Researcher: The target is a cupin from Actinomycetes: MLAACPDTEGRGDDWRWSIRRVGNEPWQVHVEADPQHVVADHSVVREPGERDLLREPGEELVVVAVKGQHLVQDASGPWHRWLEPGDVFVVEGEESEHLVLTASGSGEASVIRLRPTGRDPLRWVP
The starting design is an 88-residue minibinder: MRRRRFRRLARLAHVAARERLRRFRARGPRVQYILSPRRGLVIIVIEFRDPDGDFVEAVMEVFEDPDGGITVRILEERRRAASEDEDQ

Folding the sequences together gives this model.
């Protein structure tokens, strides 16, 4: 898809995700990766209620609130983040973690995962 | 124009956060970003262990000044000594 003018994006040398809204259309999500260097996965969550999100070490996990309000929180509970439509939550780190994604009513979220294939960690470029 | 400015803000905020963690020799850093293009707002949460082993969490807001600069506002900072970390 054409991504000449995204509203929000994250990118590195071998990977890119972006979101875009045209007029009153639903938010569009796009993910690109060079499979020699980055393994990318994009799944869509439409079920209401809670869903466990397990992030692997070194993996960048991205949650896009496409429709409706969503809550992202630590499974152990000390923090939470509300996402309105068009908001993006990104988390990365050297240790694994367990998050919970909760949809408030009827909604849709995109869950993107990016993992390096080699020893070099993912790095965003400006 | 707001799209371009926000994309730039988000990328610069991410780069600045990673550079800050490196300068402080953070161990095991975890970084969260909440990107809200509608609000023109980036929230960054960093968690790491400092060289003394203390656990640090900081919550920051990042926005672009009208002149194109970046403003970082620290909303919250918590520090927990390594000895208090027995529940993990």
How does it sit?

Modeller: Its first strand pairs, backbone to backbone, with target Val88, Val90 and Glu92, while its first helix lies against target Pro6 to Glu9 and Trp124. The structures and binding effects here are all predictions, not experimental findings.

Researcher: The starting design is our first running best. Weaker or stronger: the binder with R30F and E47N?

Modeller: Much weaker, in the prediction, so neither is kept. Binder Arg30, on the first strand, forms salt bridges with target Asp74 and Glu97 and rests against Trp79. Phenylalanine keeps only packing with Glu97. On the binder's second strand, position 47 loses a glancing contact with target Trp79. The lost salt bridges are a plausible cause, though the mutations come together.

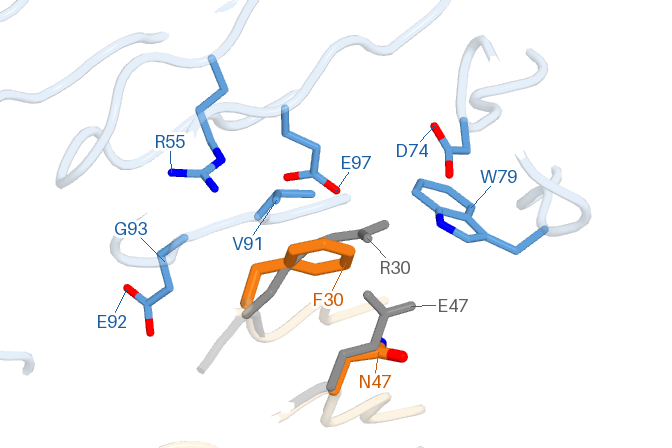
R30F and E47N near target Asp74, Trp79 and Glu97, with old side chains gray, new ones orange and target residues blue. Throughout, dashed lines are the polar contacts of just the one model drawn; the text counts only contacts that most of the models share.

Researcher: What happens to binding when the binder carries I34F and P37K?

Modeller: It is predicted to stay level. At strand position 34, phenylalanine extends the contact with target Arg81 to Leu83 and Asp87. In the following loop, lysine bridges to target Asp7, which proline only grazes. The extra contacts bring no clear gain, and the running best stands.

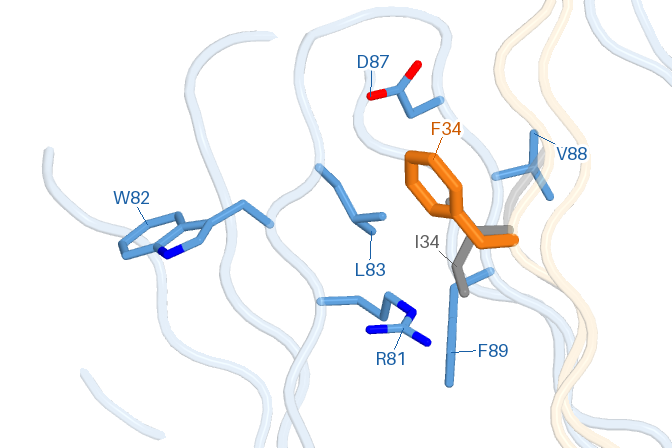
I34F beside target Arg81, Leu83 and Asp87.

Researcher: Is V31I favourable or unfavourable for binding?

Modeller: Neither; it is modelled as neutral and is not kept. Both residues hydrogen-bond to target Glu92 through the backbone, which needs no extra methyl group.

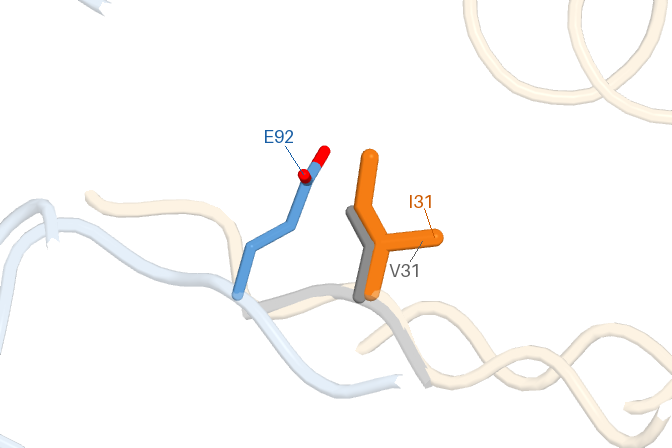
V31I next to target Glu92.

Researcher: What would you expect with Y33D and R39Y?

Modeller: Expect much weaker binding, so both are dropped. Binder Tyr33 pairs with and lies against target Val90, and binder loop residue Arg39 bridges to target Asp87. The mutant cannot be placed reliably, so its contacts are unknown. A charge beside hydrophobic Val90 could be costly, but either mutation may be responsible.

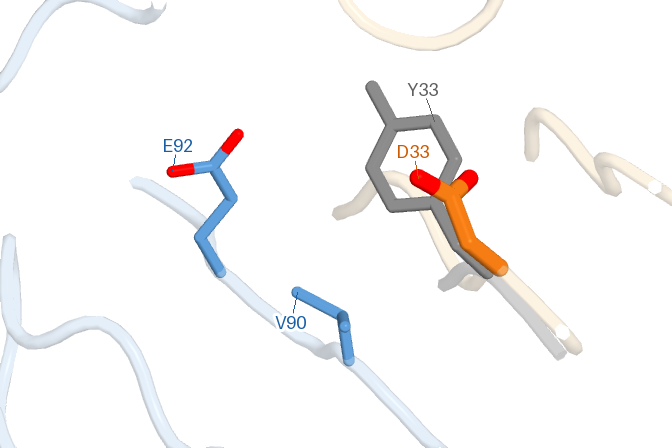
Y33D with target Val90 and Glu92.

Researcher: Does R18I with P37K improve binding, or is the pair a liability?

Modeller: It's a large predicted liability and is discarded. Binder Arg18, on the helix, forms a salt bridge with target Glu92, which isoleucine hardly reaches. The new lysine again bridges to target Asp7, while binder Arg3 and Arg7 lose hydrogen bonds to the target backbone. These contacts do not single out a cause.

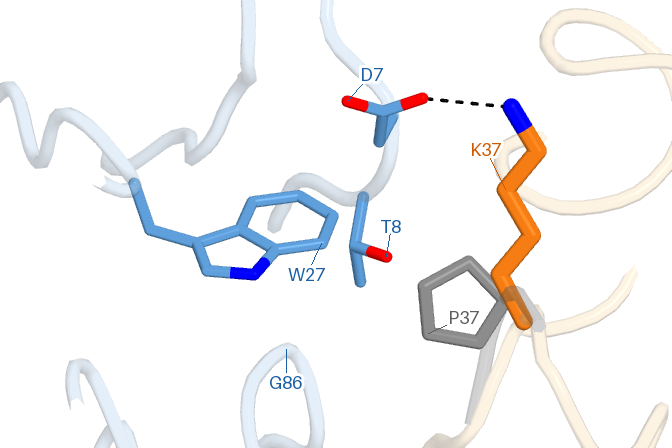
P37K among target Asp7, Thr8, Trp27 and Gly86.

Researcher: Weaker or stronger: the binder with R30Y alone?

Modeller: Far weaker, as computed, so arginine stays. Tyrosine lies against target Val91 and Glu97 but cannot form the salt bridges, and binder Arg3 and His14 each lose a hydrogen bond. Together with the phenylalanine mutant, this suggests that the acidic patch prefers a positive charge to a ring.

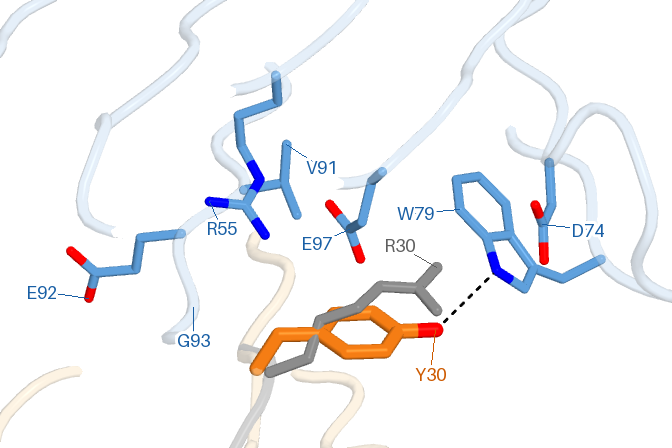
R30Y near target Asp74, Trp79, Val91 and Glu97.

Researcher: What happens when the binder carries R3V?

Modeller: Predicted binding stays level, and the running best is unchanged. Valine still touches target Asp7, but gives up arginine's salt bridge there and its hydrogen bond to the backbone of target Arg21. Those bonds at the start of the helix seem dispensable, perhaps because repulsion from target Arg20 offsets them.

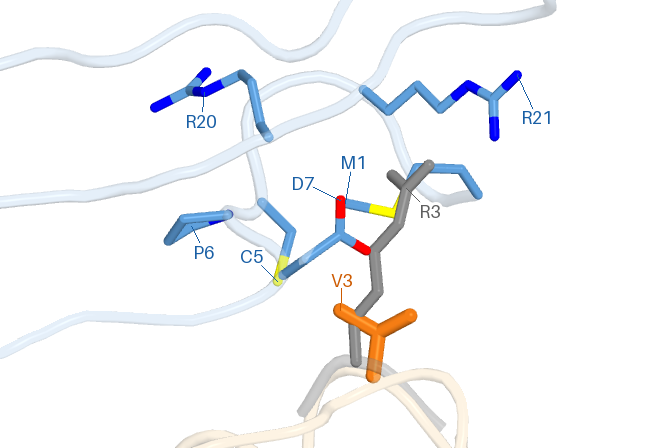
R3V with target Asp7, Arg20 and Arg21.

Researcher: Are I34W and L35I together favourable or unfavourable?

Modeller: Neither; the prediction is neutral, and they are left behind. Tryptophan keeps the contact with target Arg81 and adds a hydrogen bond to the backbone of Trp82. Isoleucine preserves the pairing with target Val88 but loses leucine's contact with Trp17. The binder's helix also sheds contacts, so gains and losses may cancel.

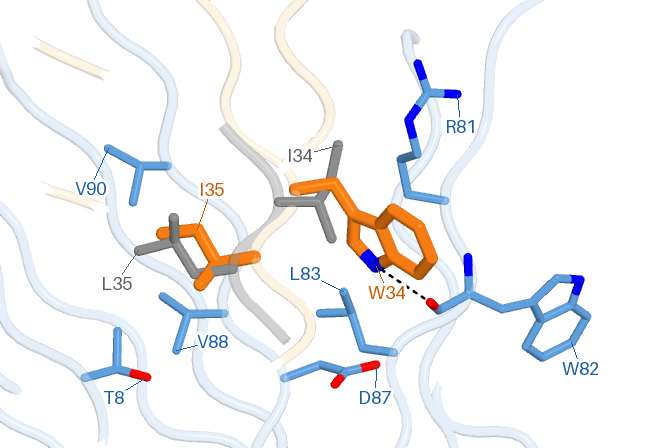
I34W and L35I against target Thr8, Arg81, Trp82 and Val88.

Researcher: What would you expect from H14Y?

Modeller: Expect stronger binding; this becomes the running best. Binder His14, on the helix, hydrogen-bonds to target Glu92 and Trp124 and leans on the latter. Tyrosine loses the Glu92 bond, but sits against Trp124 and bonds to its backbone. Its larger ring may cover the tryptophan better, though the contacts alone do not explain the gain.

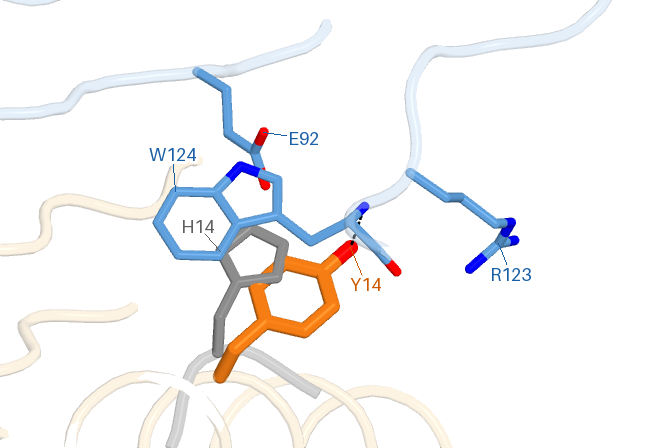
H14Y beside target Glu92, Arg123 and Trp124.

Researcher: Does adding R2S and S36R improve binding, or is it a liability?

Modeller: It improves predicted binding, and both join H14Y in the running best. Binder position 2 has no lasting target contact before or after. At strand position 36, serine's hydrogen bond to target Asp87 becomes a salt bridge with packing, while binder Arg39 loses its own bridge there. Binder Arg7 also gains one with target Glu9. S36R is the likelier contributor, but no mutant isolates it.

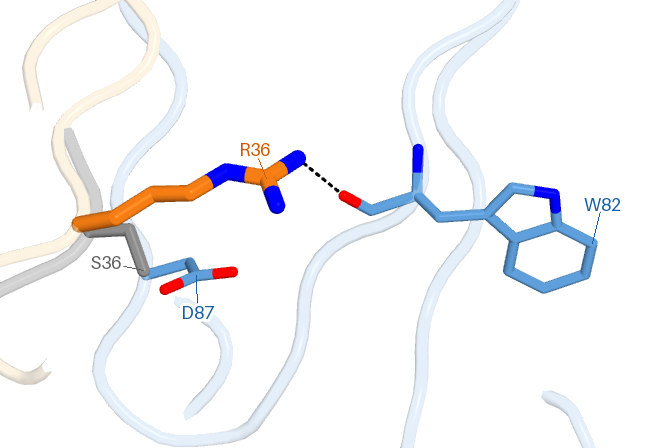
S36R near target Trp82 and Asp87.

Researcher: Weaker or stronger with L35W?

Modeller: Much weaker, by prediction, so leucine stays. Binder Leu35 nestles against target Trp17 and Val88. Tryptophan keeps the backbone pairing but trades that packing for target Thr8, and binder Arg3, Phe6 and Arg7 lose contacts. The ring is probably too bulky for this hydrophobic spot and disturbs the helix.

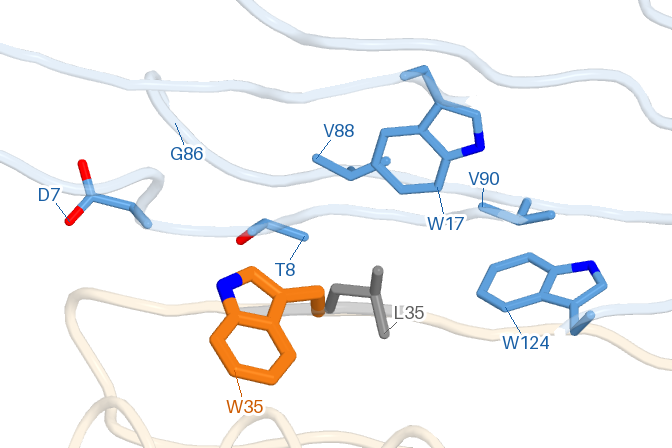
L35W among target Thr8, Trp17 and Val88.

Researcher: What happens to binding with Y33V and E47W?

Modeller: It is expected to hold level, and neither is adopted. Valine maintains the backbone bond to target Val90 without tyrosine's packing, while tryptophan settles onto target Trp79, which glutamate only brushes. Binder Arg30 loses its Trp79 contact, and binder Tyr14 gains contacts with target Glu92. In this combination, position 33 manages without a ring.

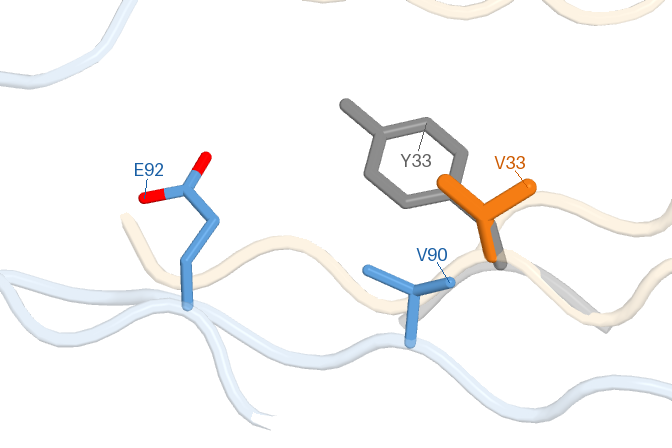
Y33V alongside target Val90 and Glu92.

Researcher: Is R3T with R7K favourable or unfavourable?

Modeller: Neither; it is computed to be neutral, so the running best stands. Threonine still touches target Pro6 and Asp7 but loses the Asp7 salt bridge. Lysine, being positive, preserves the bridge to target Glu9. Both arginines' hydrogen bonds to the target backbone disappear at little apparent cost.

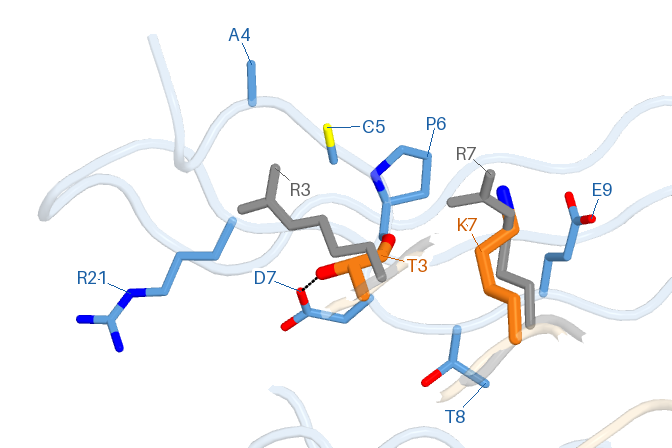
R3T and R7K near target Pro6, Asp7, Glu9 and Arg21.

Researcher: What would you expect if Q32E and S83G were applied?

Modeller: Expect stronger binding; both enter the running best. Binder Gln32 lies against target Trp79, Phe89 and Val91 and hydrogen-bonds to Arg81. Glutamate packs against Phe89 and Arg81 and forms a salt bridge with the latter. That charge pairing plausibly helps, although S83G, in a binder loop with no persistent target contact, cannot be excluded.

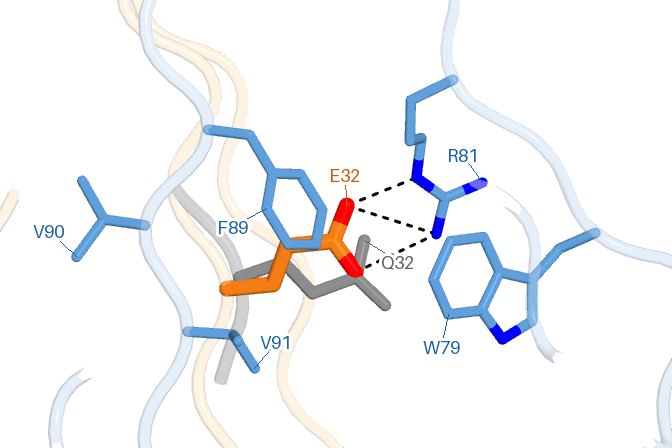
Q32E with target Trp79, Arg81, Phe89 and Val91.

Researcher: Do E32Y and I34V improve binding, or are they a liability?

Modeller: They're a serious liability in the prediction and are not kept. Tyrosine contacts target Trp79, Phe89 and Val91 but forfeits the salt bridge to Arg81, which valine touches just as isoleucine does. New salt bridges from binder Arg30 and Arg36 do not compensate. Losing a polar partner for target Arg81 may be the cost, but the smaller valine could also contribute.

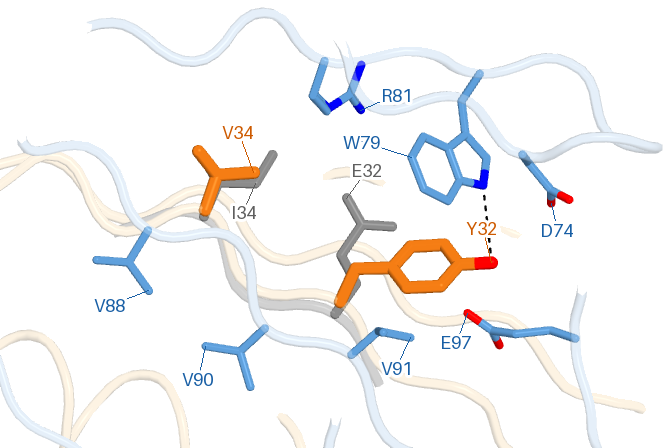
E32Y and I34V beside target Trp79, Arg81 and Val91.

Researcher: Weaker or stronger: the binder with R18E?

Modeller: Neither, as modelled, so arginine remains. Its salt bridge with target Glu92 gives way to neighbouring negative charges, but repulsion from target Arg123 goes, and binder Val15 gains contact with target Pro126. The bridge seems dispensable here, so its loss alone is a poor explanation for the mutant with R18I and P37K.

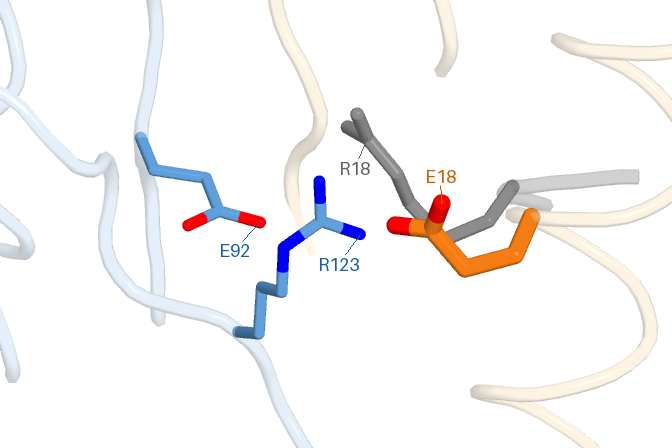
R18E near target Glu92 and Arg123.

Researcher: Which design is best overall?

Modeller: The one carrying R2S, H14Y, Q32E, S36R and S83G. It is predicted to bind far better than the starting design, with a confidently modelled interface. Its sequence is: MSRRRFRRLARLAYVAARERLRRFRARGPRVEYILRPRRGLVIIVIEFRDPDGDFVEAVMEVFEDPDGGITVRILEERRRAAGEDEDQ

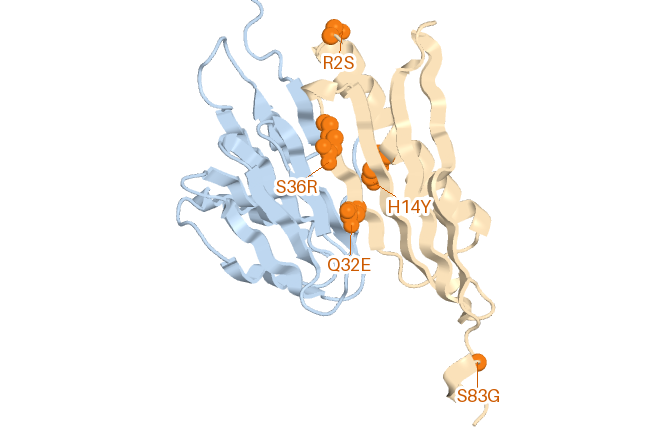
The whole final complex, with the target pale blue, the binder pale orange and side chains that differ from the start as orange spheres.

Researcher: What does this target want from a binder?

Modeller: The predictions favour a strand whose positions 31, 33 and 35 pair with the backbone of target Glu92, Val90 and Val88, with side chains matching the nearby charges. That means binder Arg30 for target Glu97 and, on the evidence of paired mutations, binder Glu32 for target Arg81 and binder Arg36 for target Asp87. They also favour a medium-sized aliphatic residue at binder position 35, and tyrosine at helix position 14 against target Trp124. Binder positions 3, 7 and 31 tolerate the substitutions tried.

The predictions argue against an aromatic residue at binder position 30 and tryptophan at 35. They also disfavour Y33D with R39Y, R18I with P37K, and E32Y with I34V, although the blame within each pair is unresolved.